The target was the WIF domain of mouse Wnt inhibitory factor 1, a secreted antagonist of Wnt signalling. Its binding site combined a hydrophobic patch, formed by strands and loops, with a polar border of arginines, amides and acidic side chains.

Target sequence: LWIDAHQARVLIGFEEDILIVSEGKMAPFTHDFRKAQQRMPAIPVNIHSMNFTWQAAGQAEYFYEFLSLRSLDKGIMADPTVNVPLLGTVPHKASVVQVGFPCLGKQDGVAAFEVNVIVMNSEGNTILRTPQNAIFFKTC

The binder was a 67-residue miniprotein with two helices.

Starting sequence: NRYLRELDRELNRIDEEIDRIIEELRRLLKRAGRNRRARRIIRRRIEILKEIQIPIDREIWEINQAQ

Here is the predicted structure of the unmutated complex.
């Protein structure tokens, strides 16, 4: 799971891919997720969606499920959206999941939201999970 | 601000304790196996704890943005 260099440049001026998960574990910059989440700025007004790239390495089949896509401030932002089914298989070719942040246009402010996803192997064992306090913020 | 840093530390400590309880409940959920009633009860308790963490996480985030 990663954010490509083009989107990283648009979001924070970074010229390389931002790796979130590599080889079945969280990338080094996210190993202390609690600290990273606490210091992460709100997604800016002009960013309406974020693209994440995912790919299942090797021959094994992996399954994903979005357990929660929920706005905590529904007066400011509707529930986040994804452009894939909430339950499915992780593709074997690098593919994009787009997560949308639908500002309602009625009330300005910072909306908190939740995105929880798990990845399971073919035996049904969860091999990856978003950390427990995975709430994020969007400026609308 | 000295008071904001102390609040940040105390809220993080509370959050970490809730995380540990959730992790123990996840282990208990795995051991419950086929007992659907027990699994439902454990899942509900995990969800309640996660809901308690939401306002704590918002406050921590706000404190860190102010620093």
């Amino acid at each position: 799971l990663w954010i490509d260099a083009h989107q990283a440049r648009v979001l924070i001026g970074f010229e390389e891919d931002i790796l979130i998960v590599s080889e079945g574990k969280m990338a080094p910059f996210t190993h202390d997720f609690r600290k990273a989440q606490q210091r992460m700025p709100a997604i800016p007004v002009n960013i309406h969606s974020m693209n994440f790239t995912w790919q299942a390495a090797g021959q094994a089949e992996y399954f994903y499920e979005f357990l929660s896509l929920r706005s905590l401030d529904k007066g400011i932002m509707a529930d986040p959206t994804v452009n894939v089914p909430l339950l499915g298989t992780v593709p074997h070719k690098a593919s994009v999941v787009q997560v949308g942040f639908p500002c309602l246009g009625k009330q300005d402010g910072v909306a908190a939201f939740e995105v929880n996803v798990i990845v399971m192997n073919s035996e049904g064992n969860t091999i990856l999970r978003t950390p427990q306090n995975a709430i994020f913020f969007k400026t609308c | 601000n000295r008071y904001l840093r102390e609040l940040d530390r105390e809220l993080n400590r509370i959050d970490e304790e809730i995380d540990r309880i959730i992790e123990e409940l996840r282990r208990l959920l795995k051991r419950a196996g086929r007992n659907r009633r027990a699994r439902r009860i454990i899942r509900r308790r995990i969800e309640i704890l996660k809901e308690i963490q939401i306002p704590i996480d918002r406050e921590i985030w706000e404190i860190n943005q102010a620093q």

All structures and binding effects described here were predicted by computation rather than measured. Each mutant carried substitutions in the binder and was compared with its parent, the best design up to that point.

## Mutant 1

The substitutions were asparagine 12 to phenylalanine, aspartate 15 to alanine and arginine 58 to glutamine. Asn12 had hydrogen-bonded to target Gln38, Asp15 had formed a salt bridge with target Arg34, and Arg58 had paired with target Asp73 while resting on Phe137.

Predicted affinity diminished versus the parent, which was kept. The mutant could not be placed reliably on the target. Removing charge pairs from both helices was a plausible cause, though no single substitution could be blamed.

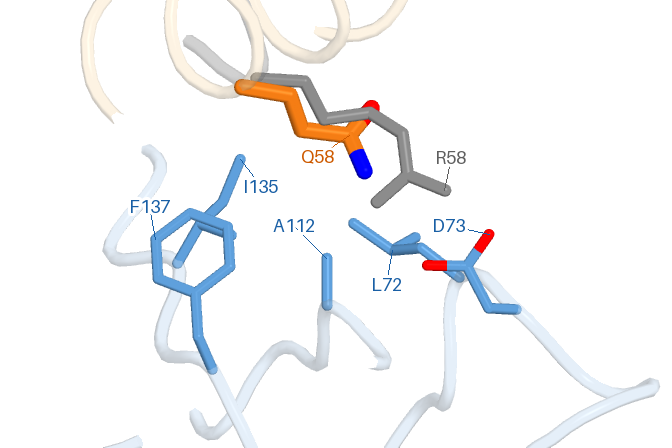
Arginine 58 to glutamine near target Asp73 and Phe137, with the old side chain gray, the new one orange and target residues blue. Only one of the repeated predictions is pictured each time, with dashes for its possible hydrogen bonds; the text follows the consensus of the predictions, so the two can differ.

## Mutant 2

Isoleucine 22 to serine came with glutamine 65 to asparagine. Ile22 had lain against target Gln132, and Gln65 had hydrogen-bonded to the backbone of target Met40.

The model indicated essentially unaltered binding, and the parent stayed. Ser22 hydrogen-bonded to target Gln132, while the shorter Asn65 bonded to the backbone of target Gln38. The new contacts may have roughly offset those lost.

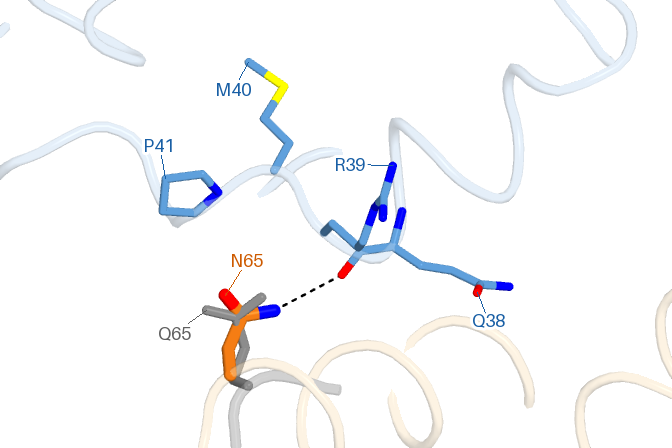
Glutamine 65 to asparagine, beside target Gln38 and Met40.

## Mutant 3

This mutant combined glutamate 16 to glutamine, isoleucine 22 to leucine and aspartate 57 to serine. Glu16 had lacked a steady partner, Ile22 had touched target Gln132, and Asp57 had sat against target Asn133 and Ile135.

By the model's reckoning it was a stronger binder, and it became the parent. Gln16 remained free, Leu22 met target Gln132, and Ser57 touched target Ile135. Stripping water from a carboxylate is costly, so removing the charge beside that isoleucine probably helped, although the substitutions were not separated.

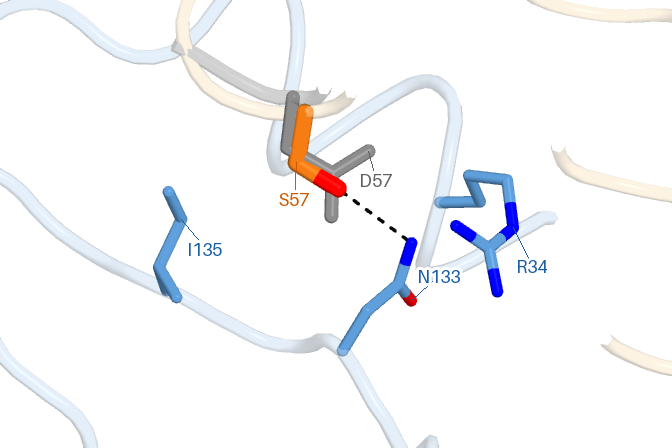
Aspartate 57 to serine, with target Arg34, Asn133 and Ile135.

## Mutant 4

The second helix received arginine 58 to glutamine, tryptophan 61 to glutamine and glutamine 65 to tyrosine. Arg58 had engaged target Asp73 and Phe137, and Trp61 had nestled among target Gln38, Ala42 and Phe137. Both Trp61 and Gln65 had hydrogen-bonded to the target's Met40 backbone.

Introducing these substitutions was predicted to lower binding sharply, and they were discarded. No dependable bound arrangement emerged. Losing the broad indole ring was a likely contributor, but its share could not be separated from the others.

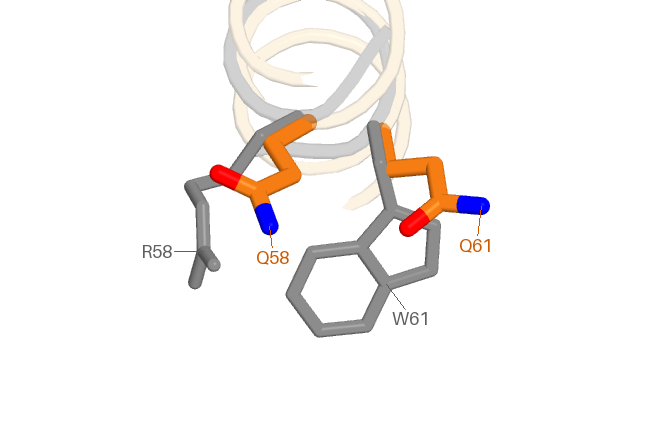
Tryptophan 61 to glutamine and arginine 58 to glutamine, with the old binder laid onto the new pose and no target residue near enough to draw.

## Mutant 5

Aspartate 15 to serine was made alone. Asp15 had formed a salt bridge with target Arg34 and a hydrogen bond with target Asn133.

The computed binding verdict was unfavorable, so Asp15 stayed. Ser15 preserved the hydrogen bond, but target Arg34 lost its salt bridges to binder positions 15 and 19. A small neutral side chain apparently offered that arginine too little, even with the binder's Asn12 and Gln16 now touching it.

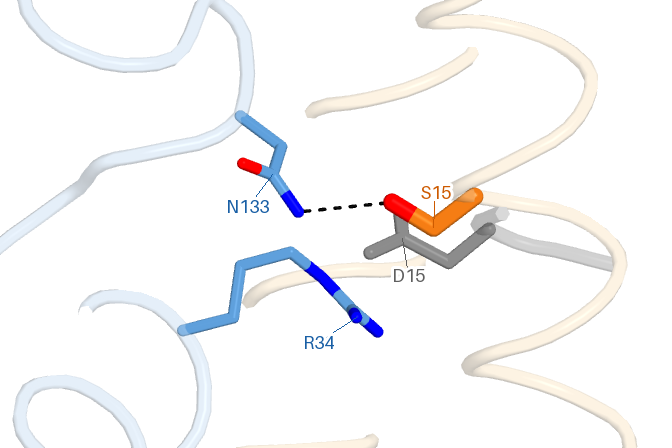
Aspartate 15 to serine, beside target Arg34 and Asn133.

## Mutant 6

The substitutions were aspartate 15 to tryptophan, lysine 50 to histidine and isoleucine 54 to leucine. Asp15 had engaged target Arg34 and Asn133, Lys50 had grazed target Gln132, and Ile54 had leaned on target Leu72.

Predicted affinity was retained, and the parent was not replaced. Trp15 lay against target Arg34 and Asn133, His50 hydrogen-bonded to target Glu114 and Asn133, and Leu54 still met target Leu72. An aromatic face can interact favorably with arginine, which may have compensated for the lost salt bridges.

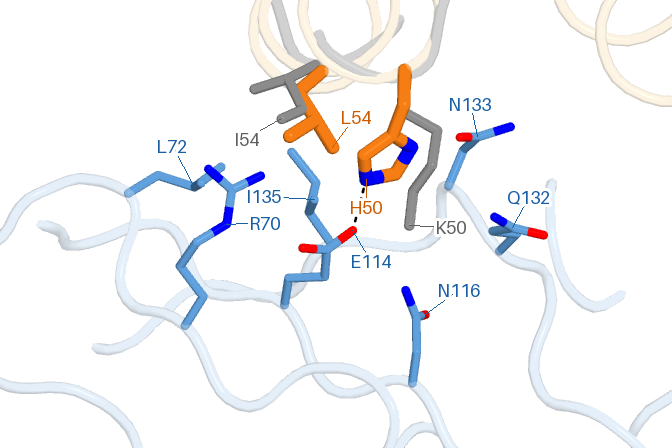
Isoleucine 54 to leucine and lysine 50 to histidine, near target Leu72, Glu114 and Asn133.

## Mutant 7

Glutamine 53 to glutamate added a charge to a side chain that had rested on target Asn133.

The model reported slightly impaired binding, and Gln53 was kept. Glu53 held the same contact, and the binder's Ser57 gained a hydrogen bond to the backbone of target Asn133. The contacts did not explain the small decline.

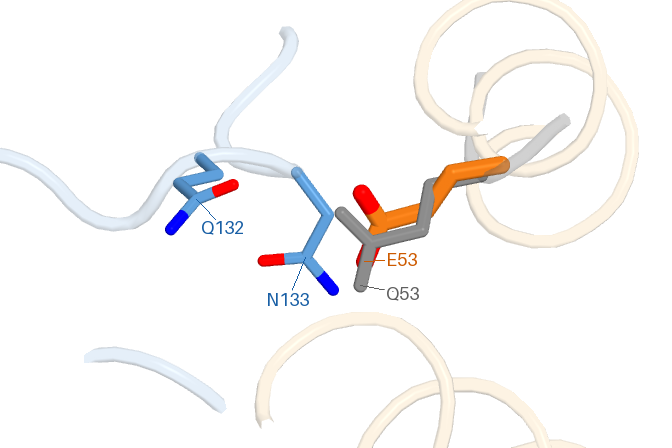
Glutamine 53 to glutamate, beside target Gln132 and Asn133.

## Mutant 8

Glutamine 16 to glutamate accompanied serine 57 to isoleucine. Gln16 had made no lasting contact, whereas Ser57 had touched target Ile135.

As the model judged it, this mutant bound more strongly, and both substitutions were carried forward. Glu16 only brushed target Arg34, while Ile57 fitted against target Asn133 and Ile135. The binder's Gln53 also regained a hydrogen bond to target Asn133 as Asp15 lost one. Better hydrophobic packing at position 57 seemed the likelier source of the gain, though Glu16 could have contributed.

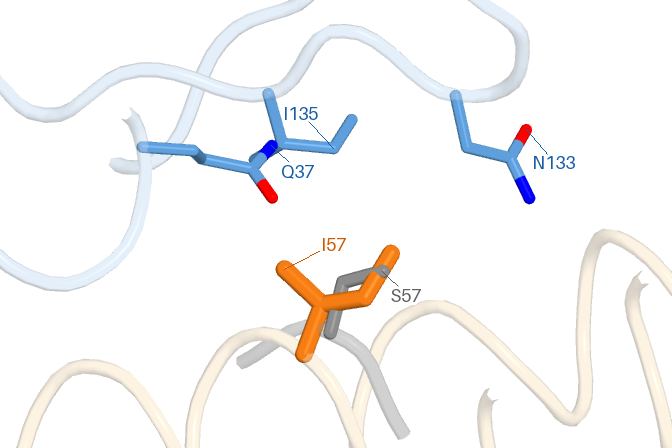
Serine 57 to isoleucine, among target Gln37, Asn133 and Ile135.

## Mutant 9

Leucine 22 to isoleucine restored the starting residue at a position where leucine had only skimmed target Gln132.

Introducing it was expected to raise binding slightly, and this mutant became the parent. Ile22 made fuller contact with target Gln132. Its branching may have fitted a little better, a modest effect consistent with the tolerance of serine in mutant 2.

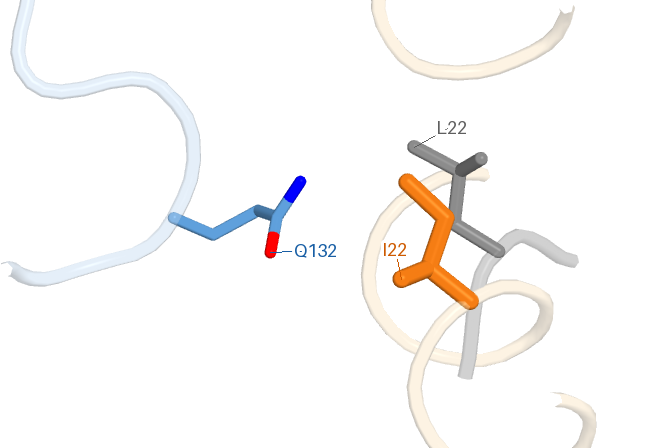
Leucine 22 to isoleucine, next to target Gln132.

## Mutant 10

This mutant carried asparagine 35 to aspartate, glutamate 47 to lysine and lysine 50 to glutamine. Of the old residues, only Lys50 had steadily touched the target, at Gln132.

The predicted verdict on binding was neutral, leaving the parent in place. Gln50 hydrogen-bonded to target Gln132 and made a backbone hydrogen bond with Asn133, while Asp35 and Lys47 found no partners. Losses along the binder's first helix, including Glu16's salt bridge to target Arg34, may have cancelled any benefit.

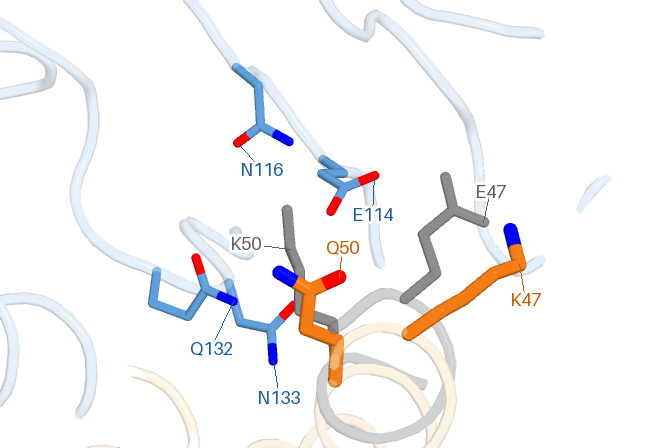
Lysine 50 to glutamine and glutamate 47 to lysine, with target Glu114, Gln132 and Asn133.

## Mutant 11

The substitutions were arginine 45 to glutamine, lysine 50 to arginine and isoleucine 57 to methionine. Arg45 had had no regular partner, Lys50 had touched target Gln132, and Ile57 had covered target Asn133 and Ile135.

Modelled affinity stayed about level, and the parent remained. Arg50 formed a salt bridge with target Glu114, without evident net benefit. Met57 kept isoleucine's contacts, suggesting that this spot accepted more than one hydrophobic shape.

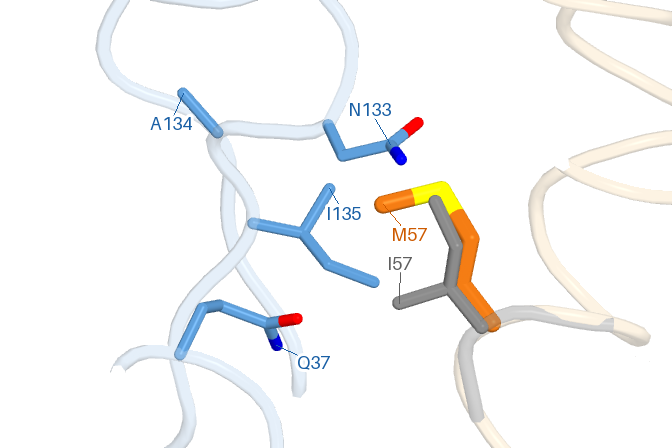
Isoleucine 57 to methionine, near target Gln37, Asn133 and Ile135.

## Mutant 12

Lysine 50 to arginine was paired with isoleucine 60 to leucine. The old side chains had rested on target Gln132 and Gln38, respectively.

The model returned much the same binding, and neither substitution was adopted. Arg50 again paired with target Glu114, and Leu60 preserved the contact with target Gln38. Salt bridges at a protein surface compete with water, which might explain why an extra one achieved little.

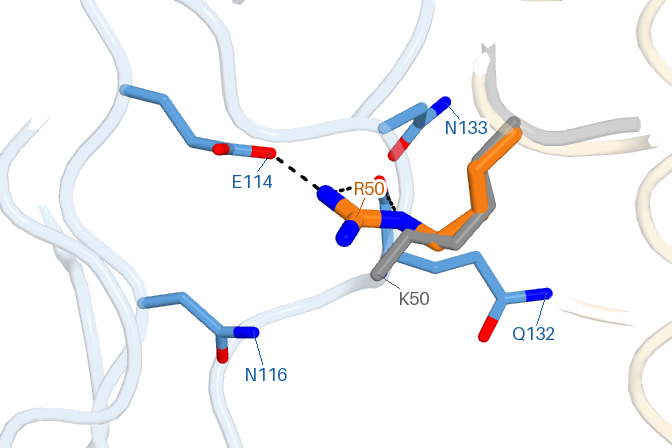
Lysine 50 to arginine, with target Glu114 and Gln132.

## Mutant 13

Aspartate 15 to tyrosine replaced a salt-bridge partner of target Arg34.

In the model's estimation, the mutant was about as good a binder as the parent, which was kept. Tyr15 lay against target Arg34 and hydrogen-bonded to Asn133, while the binder's Asp19 lost its salt bridge. Taken with the serine and tryptophan results, this suggested that Arg34 could be satisfied by either an acid or an aromatic ring at binder position 15.

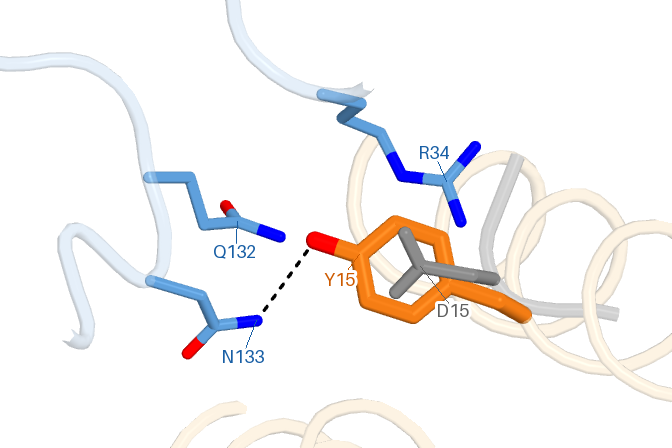
Aspartate 15 to tyrosine, beside target Arg34, Gln132 and Asn133.

## Mutant 14

This mutant combined glutamate 16 to arginine, arginine 26 to glutamate and glutamine 67 to leucine. Glu16 had paired with target Arg34, and Arg26 had hydrogen-bonded to target Gln132 near the like charge of target Arg129. Gln67 had made no steady contact.

Introducing the set was predicted to leave binding intact, and the parent stayed. Arg16 and Leu67 had no stable partners, and Glu26 merely grazed target Gln132. Relief of repulsion may have balanced the lost attractions, or these positions may simply have mattered little.

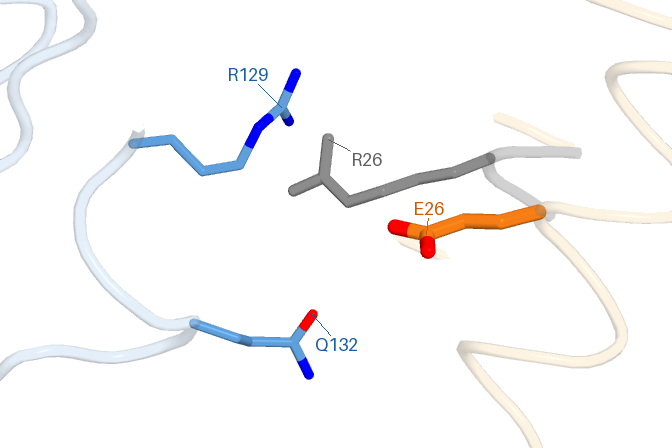
Arginine 26 to glutamate, near target Arg129 and Gln132.

## Mutant 15

The substitutions were aspartate 8 to leucine, isoleucine 22 to tryptophan and lysine 50 to aspartate. Asp8 had brushed target Gln38, while Ile22 and Lys50 had both touched target Gln132.

For this combination the modelled binding verdict was unfavorable, and it was dropped. Leu8 had no steady partner, Trp22 and Asp50 hydrogen-bonded to target Gln132, and Asp50 also bonded to target Asn133. The binder's Glu16 and Glu51 lost their salt bridges, though each also vanished in neutral mutants. The bulk of tryptophan, or an acid near target Glu114, could have been responsible.

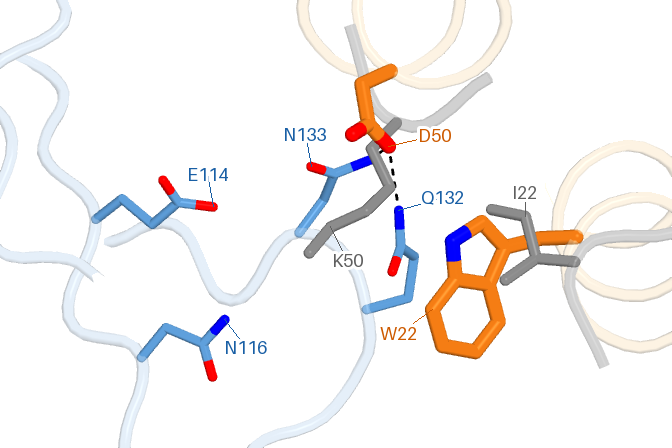
Lysine 50 to aspartate and isoleucine 22 to tryptophan, with target Glu114, Gln132 and Asn133.

## Mutant 16

Aspartate 8 to glutamate and glutamate 10 to phenylalanine joined lysine 50 to arginine. Asp8 had scarcely reached target Gln38, Glu10 had lacked a partner, and Lys50 had lain against target Gln132.

Computed affinity held near that of the parent, which was retained. Positions 8 and 10 remained peripheral. Arg50 paired with target Glu114 while the binder's Glu51 parted from target Arg70, perhaps an even exchange.

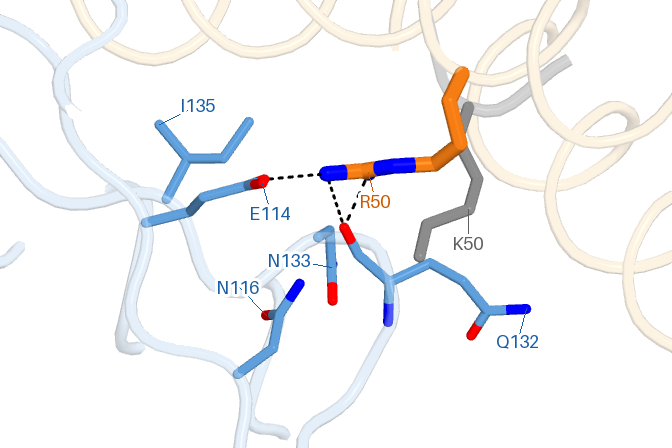
Lysine 50 to arginine, near target Glu114, Gln132 and Ile135.

## Mutant 17

This mutant brought together aspartate 8 to glutamate, lysine 50 to arginine and isoleucine 60 to leucine. Ile60 had touched target Gln38, as Asp8 had faintly, and Lys50 had met target Gln132.

The model showed no appreciable change in binding, so the parent stood. Arg50 engaged target Glu114 and Asn133, while Glu8 and Leu60 behaved like their predecessors. Each substitution conserved the side chain's character, which probably explained the similar result.

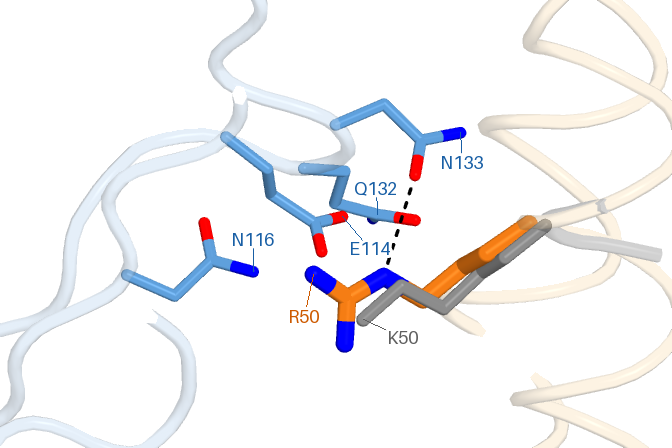
Lysine 50 to arginine, beside target Glu114 and Asn133.

## Mutant 18

Glutamine 53 to glutamate recurred, now in a parent where Gln53 had hydrogen-bonded to target Asn133.

By the model's account the mutant bound about as well as the parent, and it was not carried forward. Glu53 kept the hydrogen bond and pressed against the same asparagine. Across both backgrounds, the added charge seemed to offer nothing, perhaps because it found no positive partner.

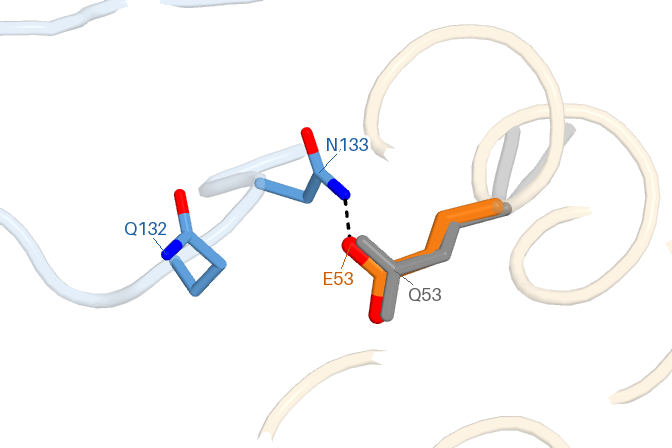
Glutamine 53 to glutamate, with target Gln132 and Asn133.

## The resulting design

The best design overall was mutant 9.

Final sequence: NRYLRELDRELNRIDEEIDRIIEELRRLLKRAGRNRRARRIIRRRIEILKEIQIPIIREIWEINQAQ

Its predicted binding was far better than that of the starting design, with moderate confidence in the modelled interface. Because positions 16 and 22 had reverted, it differed from the start only by aspartate 57 to isoleucine, which isolated that substitution as the source of the net gain.

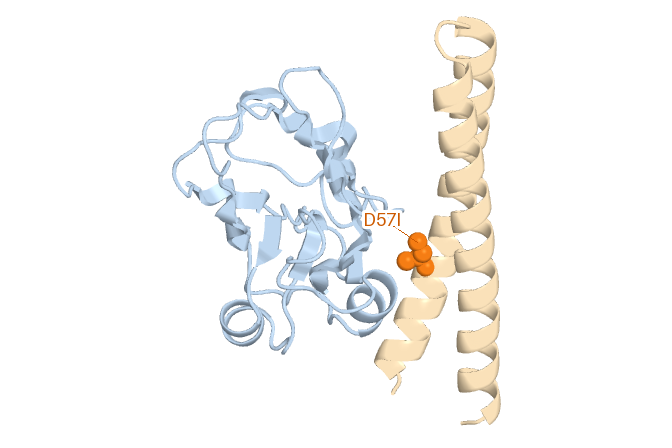
The whole final complex, with the target pale blue, the binder pale orange and the side chain that differs from the start, Ile57, as orange spheres.

## What the predictions favored

The clearest preference was for a hydrophobic side chain at binder position 57, against target Asn133 and Ile135. Isoleucine was strongly favored over aspartate, and methionine was tolerated in combination. Along the same helix, the favored design placed Ile54 on target Leu72, Ile60 on target Gln38, and Trp61 among target Gln38, Ala42, Val110 and Phe137. Its Arg58 paired with target Asp73, and its Gln65 hydrogen-bonded to the target backbone. Evidence for keeping Arg58 and Trp61 came only from mutants with several substitutions.

On the first helix, the predictions favored aspartate or a large aromatic residue at position 15, facing target Arg34, and slightly preferred isoleucine to leucine at position 22. Extra polar contacts from position 50 brought no clear gain. They argued against an acid at 57, a small neutral residue at 15, replacing Arg58, Trp61 and Gln65 together, and the combination of Leu8, Trp22 and Asp50.